Mutations in a minibinder against a bacterial DUF2218 domain-containing protein

Target sequence: MIVLQIVPRAGTDAYKLLRDKVTHEARTWSWRNKAKTRLQHVQKRAGYIEVGSAEGVVVAQIVPAKESDQFFLAEKFIGRLIAWFADDLATINLQFLDVPRTKKKK

Starting binder sequence: GISEVRFEIALPDENPSRREAERLASRVIRAIGRARRRLARAAAARGFRPSSSSLRLILTPPNRLLVFFYSPDRDEALRLADAVRREIERQ

Backbone model:
Amino acid sequence: MIVLQIVPRAGTDAYKLLRDKVTHEARTWSWRNKAKTRLQHVQKRAGYIEVGSAEGVVVAQIVPAKESDQFFLAEKFIGRLIAWFADDLATINLQFLDVPRTKKKK
Amino acid sequence: GISEVRFEIALPDENPSRREAERLASRVIRAIGRARRRLARAAAARGFRPSSSSLRLILTPPNRLLVFFYSPDRDEALRLADAVRREIERQ
Repeated sequence: MIVLQIVPRAGTDAYKLLRDKVTHEARTWSWRNKAKTRLQHVQKRAGYIEVGSAEGVVVAQIVPAKESDQFFLAEKFIGRLIAWFADDLATINLQFLDVPRTKKKK
Repeated sequence: GISEVRFEIALPDENPSRREAERLASRVIRAIGRARRRLARAAAARGFRPSSSSLRLILTPPNRLLVFFYSPDRDEALRLADAVRREIERQ
């Protein structure tokens, strides 16, 4: 599982920047839902990105259709974040979280 | 204990375009994905699950991307960083 935190420079709201860009200008990204919390690429079969906001920080989780799609979505999303907001962001944090499975040899 | 492995990727141009920065990020993310899949396949062949790991990407103006790998297993962090570097060179 891939999760992200998109941290803006001081005085900036990263979710507002993302929401406005996707809503008004983006061609390859769109909202999957009216609440603007599910971000999708034009290759809609790859899945979506769940996005929320905490104190101007975007908190996101990639929800891929299959495991390999998570890298496609991460690549395209981070590339656009840099292309759109390089001057507005302090960091883009990305975490690979693997859910533990029940051990078979117990 | 979390182990941290850091490396830096720099574009030759001190003032890269946004498209050049996008291409760098794309190369790095693809390399991370390929490296993780390769290491996960190797672990699975031995009957092990890979540890959870994380990374941080920091765009450091004007032309640098800092990558940090975090793992409770230091050797895993080093292997992932080395695999990513090799994948970037392969591209």

The site on the target, a DUF2218 domain-containing protein, combines a helical face, including F71, E75, I78, I82 and A83, with a strand running from A90 to L97. The 91-residue binder meets it mainly through helix 1 and strand 2. Binder helix 1 lies along the helical face and reaches target F96, while binder strand 2 runs beside the target strand.

No experimental measurements are involved: all structures and binding effects are computed predictions. In each round, a script chooses a mutation and applies it to the best design so far. Target residues are labelled as such, and all others belong to the binder.

Round 1. The E22→R variant is predicted to associate with the target about as readily as the starting design. E22, in helix 1, rests against target G79 and forms a salt bridge with target R80. Arginine keeps the glycine contact but replaces the bridge with neighbouring positive charges. Tolerance of this reversal suggests that the bridge contributes little. The starting design is retained.

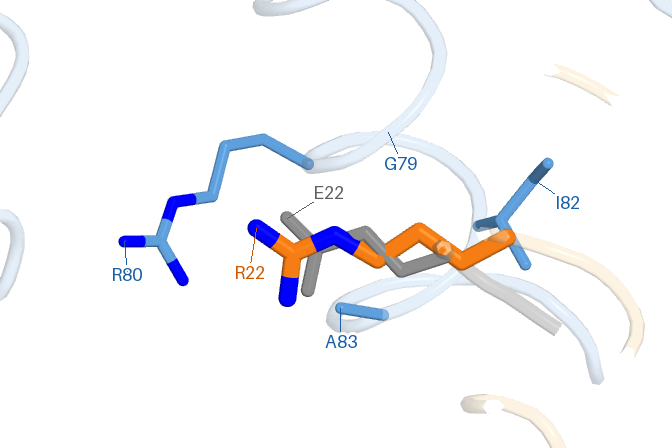
E22→R is shown with the old side chain in gray, the new one in orange, and target G79, R80, I82 and A83 in blue. In every panel, a dashed line is a polar contact in that particular model; the description keeps to bonds found in a majority of the models.

Round 2. Introducing R49→E leaves the predicted affinity about the same. The loop residue R49 lies against target R101, whereas glutamate only grazes target T102 and gains no salt bridge. Elsewhere, R18 loses its hydrogen bond to the backbone of target W84, and R30 its packing against target E75, at no evident net cost. The mutation is not kept.

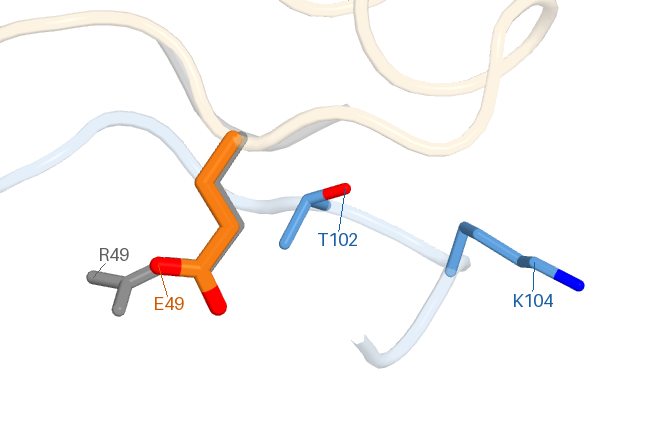
R49→E is shown near target T102 and K104, with the old binder superimposed on the new pose.

Round 3. A42→P is computed to be a roughly neutral change. Neither residue makes a lasting target contact from this position in helix 1, although the same R18 and R30 contacts lapse as in round 2. Proline lacks a backbone amide hydrogen and often disrupts helices, but any such cost is not apparent here. Alanine stays.

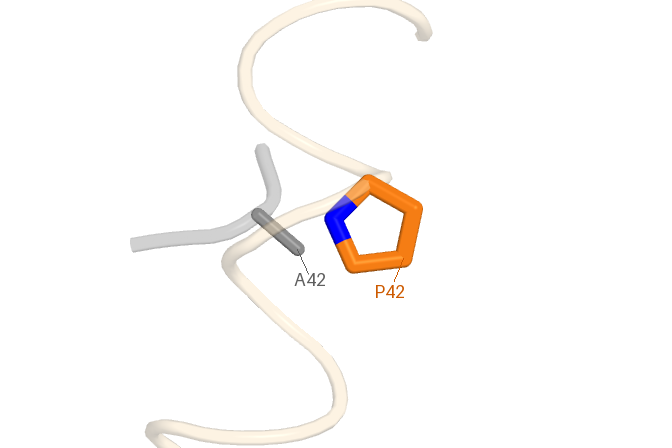
A42→P is shown with no target residue near enough to draw.

Round 4. R18→Y leaves the design an about equally good binder in the prediction. From helix 1, R18 hydrogen-bonds to the backbone of target A83 and W84, leans on target A83 and forms a salt bridge with target D87. Tyrosine exchanges all of this for packing against target R80. Meanwhile, A21 settles against target G79 and I82, E22 gains a salt bridge with target K76, and R30 loses its packing with target E75. The gains may offset the losses, and R18 is retained.

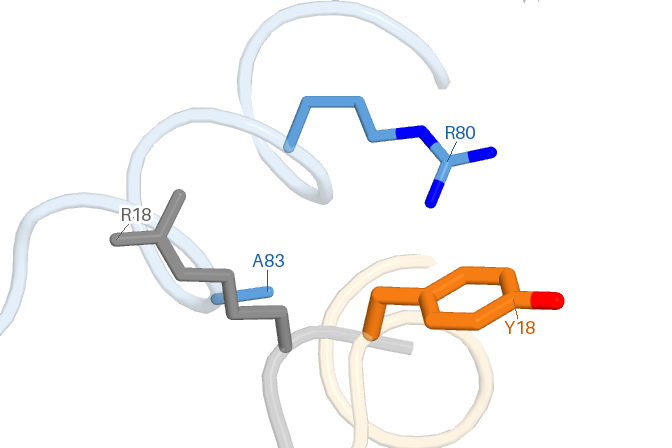
R18→Y is shown with target R80 and A83, the old binder overlaid on the new pose.

Round 5. The S54→I variant is expected to bind about as readily as the best design so far. S54, in strand 2, contacts target Q95, while isoleucine merely brushes target F96 and L97. The R18 and R30 contacts lost in round 2 are lost again. Isoleucine generally suits strands, but it seems to find little surface to bury here and is not adopted.

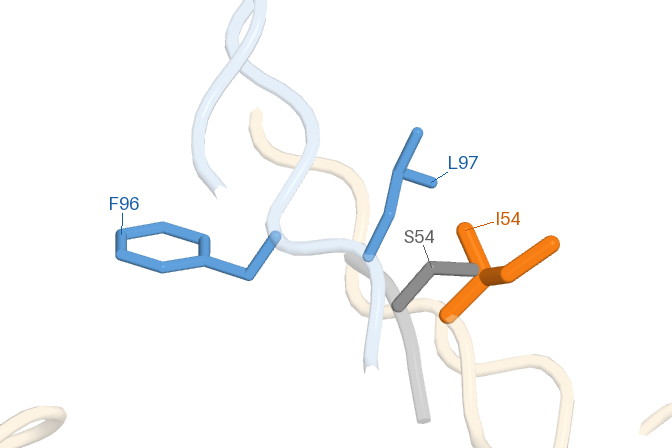
S54→I is shown with target F96 and L97, the old binder overlaid on the new pose.

Round 6. Introducing S52→K roughly preserves the computed affinity. The loop serine hydrogen-bonds to the backbone of target D98, whereas lysine finds no stable partner. R18 loses its hydrogen bonds to target A83 and W84 and approaches the like charge of target R80, and I29 parts from target A74. New packing of A21 against target I82 and of L57 against target I92 may compensate. The starting design still stands.

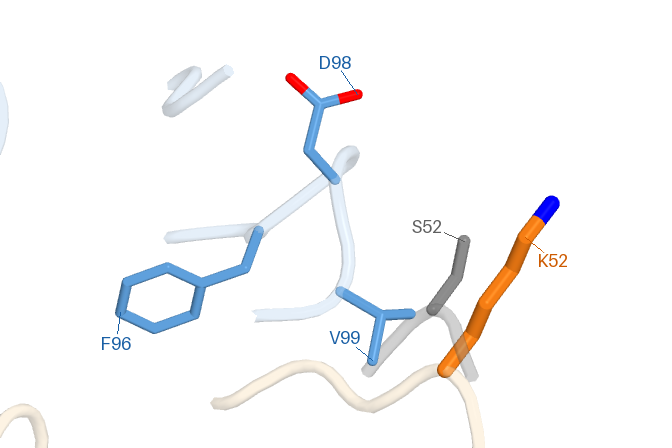
S52→K is shown with target F96, D98 and V99.

Round 7. L55→I is predicted to give a better binder. In strand 2, L55 shares a backbone hydrogen bond with target L94 and packs against target L94 and F96. Isoleucine keeps the hydrogen bond and the phenylalanine contact but adds nothing, so the contacts do not explain the gain. One possibility is that its β-branched side chain steadies the strand. I55 is carried forward.

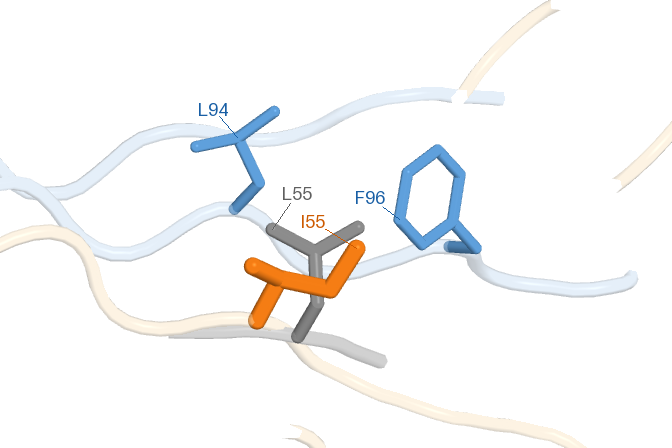
L55→I is shown with target L94 and F96.

Round 8. I29→Q leaves the design a far weaker predicted binder. I29 projects from helix 1 onto target A74, E75 and I78. With glutamine, the binder cannot be placed reliably on the target, so new contacts cannot be described. A likely cause is that a polar amide is costly to bury where an aliphatic side chain fits. I29 is retained.

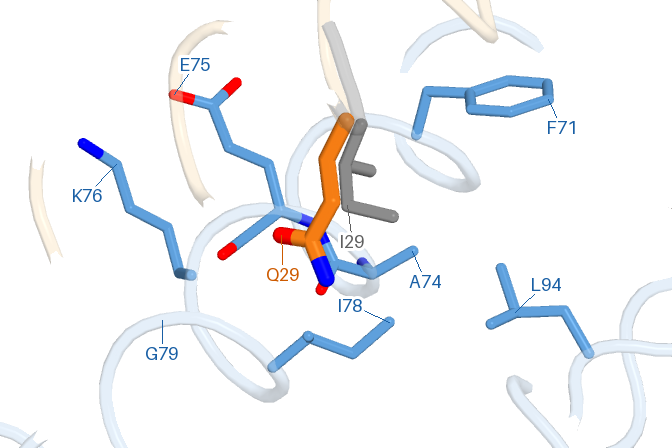
I29→Q is shown among target residues including F71, A74, E75, I78 and L94.

Round 9. The A77→L variant is predicted to associate less readily than the best design so far. Position 77 lies in helix 2, and neither side chain touches the target consistently. R18 loses its salt bridge with target D87, but round 4 tolerates that loss, so the contacts offer no clear explanation. The larger leucine may disturb the binder's own packing. It is discarded.

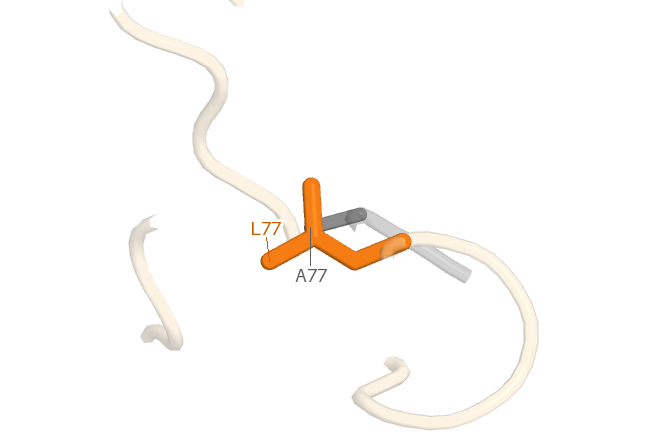
A77→L is shown with the old binder overlaid on the new pose and no target residue in range.

Round 10. Introducing R36→F lowers the predicted affinity. R36, in helix 1, lies against target F96, and phenylalanine keeps this contact while also reaching target F71. Elsewhere, S51 meets target D98, I58 leaves target T91, and R19 comes close to the like charge of target R80. The added aromatic packing apparently fails to make up for these rearrangements or for the loss of arginine's flexible, charged side chain. R36 stays.

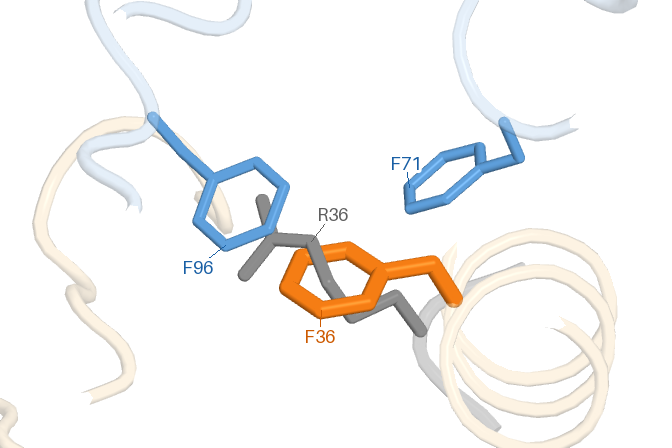
R36→F is shown with target F71 and F96.

Round 11. R36→L is computed to give a far worse binder. Where arginine rests against target F96, the leucine variant yields no dependable model of the complex. Both nonpolar replacements fare worse than arginine, which suggests that its charge or reach matters. Phenylalanine may recover part of the loss through aromatic packing that leucine cannot supply. R36 is again retained.

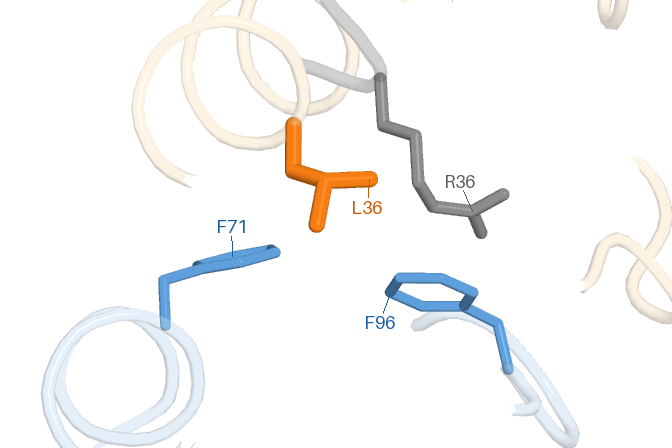
R36→L is shown with target F71 and F96.

Round 12. L57→F leaves the design a weaker binder in the model. L57, in strand 2, forms a backbone hydrogen bond with target I92 and packs against target L94. Phenylalanine touches target I78, L94 and F96, and its backbone bond moves to target L94. S26 gains a hydrogen bond to target E75, while I29 trades target I78 for target F71. The ring may be too bulky, displacing the strand pairing and I29. The mutation is dropped.

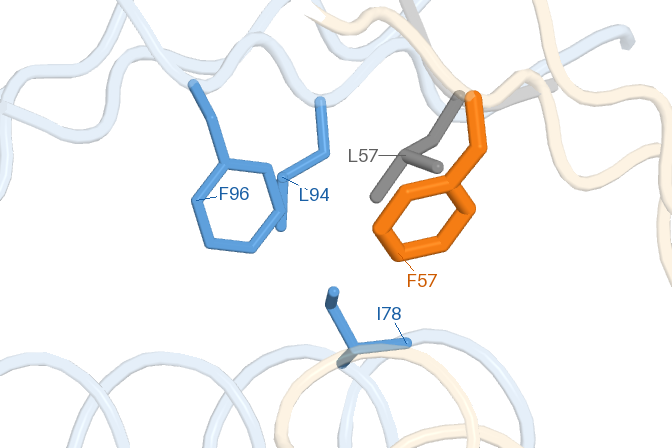
L57→F is shown with target I78, L94 and F96, the old binder overlaid on the new pose.

Round 13. The L57→N variant is predicted to associate far less readily than the best design so far. Its position on the target is too uncertain to assign contacts. Asparagine is close to leucine in size, but it is polar and less suited to strands, so it probably cannot replace the packing against target L94. Together with round 12, this points to a medium-sized nonpolar side chain, and L57 remains.

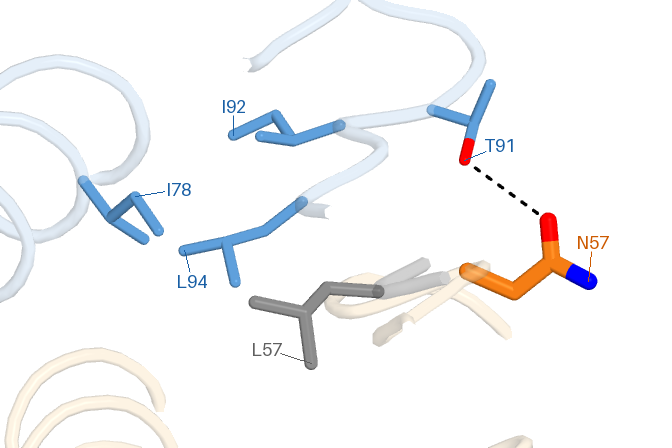
L57→N is shown with target I78, T91, I92 and L94.

Round 14. Introducing A21→F greatly raises the predicted affinity. A21, in helix 1, scarcely reaches target I82, whereas phenylalanine lies against both target I82 and A86. R18 gains a hydrogen bond to the backbone of target I82, I32 meets target F71 and I55 meets target L94, while I58 loses target T91. The ring plausibly covers a nonpolar patch that alanine leaves exposed. F21 is carried forward with I55.

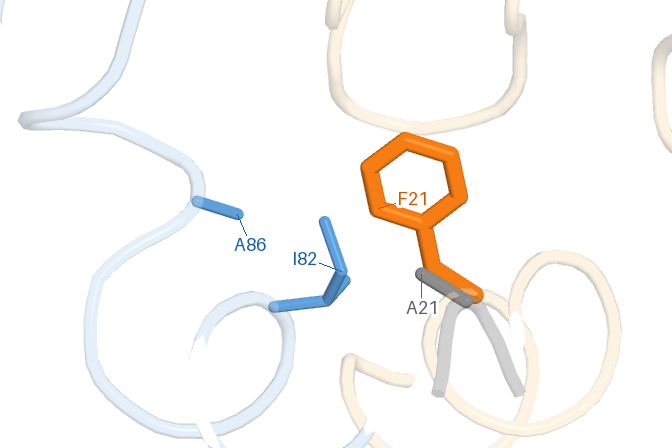
A21→F is shown with target I82 and A86.

Round 15. I29→K is expected to give a far worse binder. Isoleucine still sits against target A74, E75 and I78, but no reliable bound arrangement emerges with lysine. Although lysine could in principle pair with target E75, the result echoes that of glutamine and suggests that this position needs nonpolar packing. I29 stays.

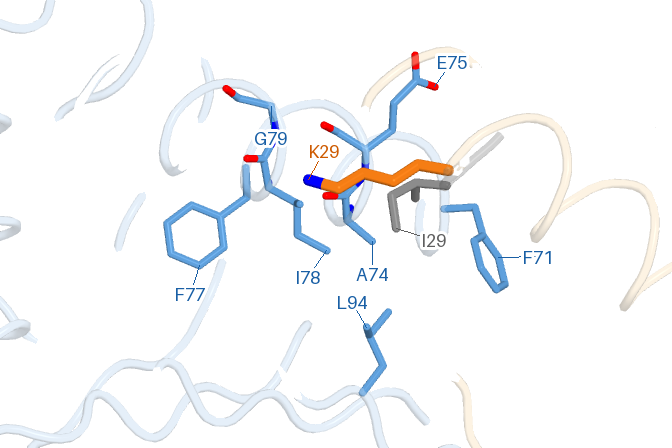
I29→K is shown among target residues including F71, A74, E75, F77 and I78.

Round 16. G33→E leaves predicted binding about equally strong. G33, in helix 1, makes only glancing contact with target F71, and glutamate packs against that ring. S26 gains a hydrogen bond to target E75, but I29 loses target A74 and I55 loses target L94. These changes appear to balance, and the mutation is not kept.

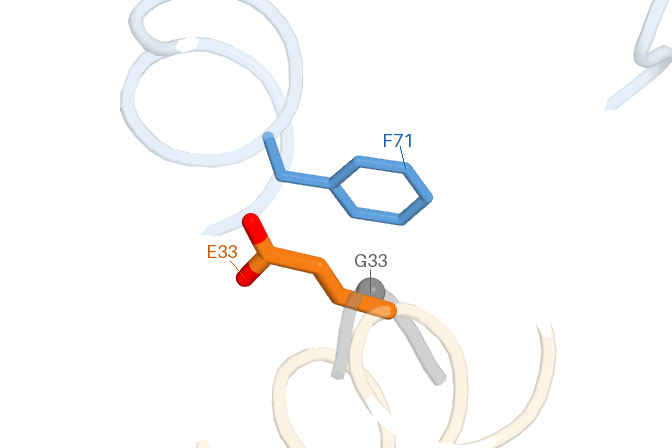
G33→E is shown beside target F71.

Round 17. The L65→A variant is predicted to associate more readily than the best design so far. Position 65, in strand 3, has no persistent target contact with either side chain, yet the binder shifts on the target. A hydrogen bond from R18 moves from the backbone of target I82 to that of target W84, S26 bonds to target E75, and I32 meets target F96. F21 loses target A86, and E22 its salt bridge with target R80. The effect is presumably indirect, with the smaller side chain letting the binder settle differently. A65 is carried forward.

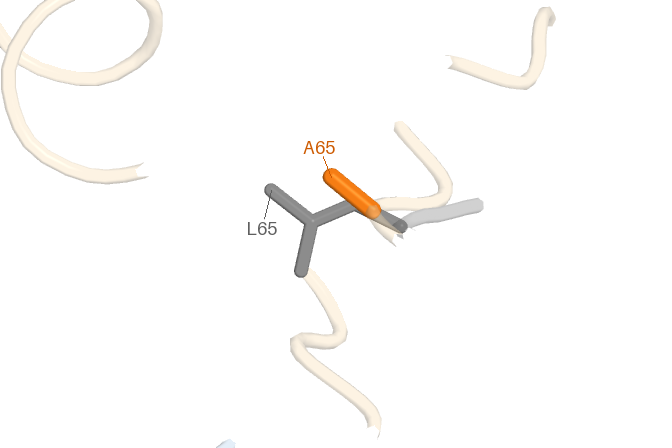
L65→A is shown with the old binder overlaid on the new pose and no target residue near enough to draw.

Round 18. Introducing E22→K keeps the modelled affinity about the same. E22 now rests against target G79 and I82, and lysine retains only the glycine contact. As in round 1, the sign of the charge at this helix 1 position seems to matter little. E22 is retained.

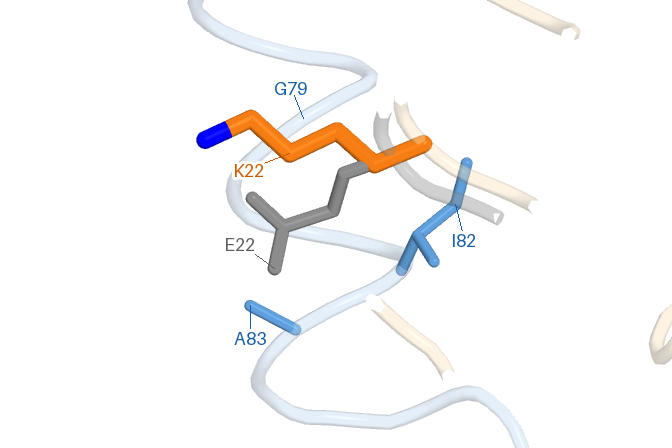
E22→K is shown with target G79, I82 and A83.

The best design overall carries A21→F, L55→I and L65→A. It is predicted to bind far better than the starting design, and its interface is modelled with confidence.

Final binder sequence: GISEVRFEIALPDENPSRREFERLASRVIRAIGRARRRLARAAAARGFRPSSSSIRLILTPPNRALVFFYSPDRDEALRLADAVRREIERQ

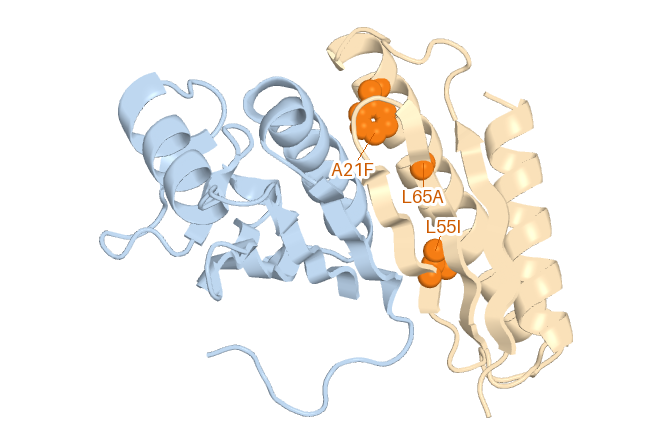
The whole final complex is shown with the target in pale blue, the binder in pale orange, and the side chains that differ from the start as orange spheres.

Against the target's helical face, the predictions favor nonpolar anchors on binder helix 1: an aliphatic I29 against target A74, E75 and I78, and an aromatic F21 against target I82. Polar contacts flank these anchors, with S26 and R30 engaging target E75, and R18 engaging target D87 and the backbone of target A83 and W84. Positions 18, 22 and 33 tolerate the replacements tried, as do positions 42, 49, 52 and 54.

Along the target strand, the predictions favor backbone pairing supported by medium-sized aliphatic side chains. In the final model, I55, L57 and L59 pair with and pack against target F96, L94 and I92, respectively, a register shifted from that of the earlier designs. Away from the interface, alanine is preferred to leucine at both positions 65 and 77. The changes to avoid, as predicted, are polar or charged residues at position 29, polar or bulky aromatic residues at position 57, and nonpolar replacements for R36, although R36 is not among the final model's interface contacts.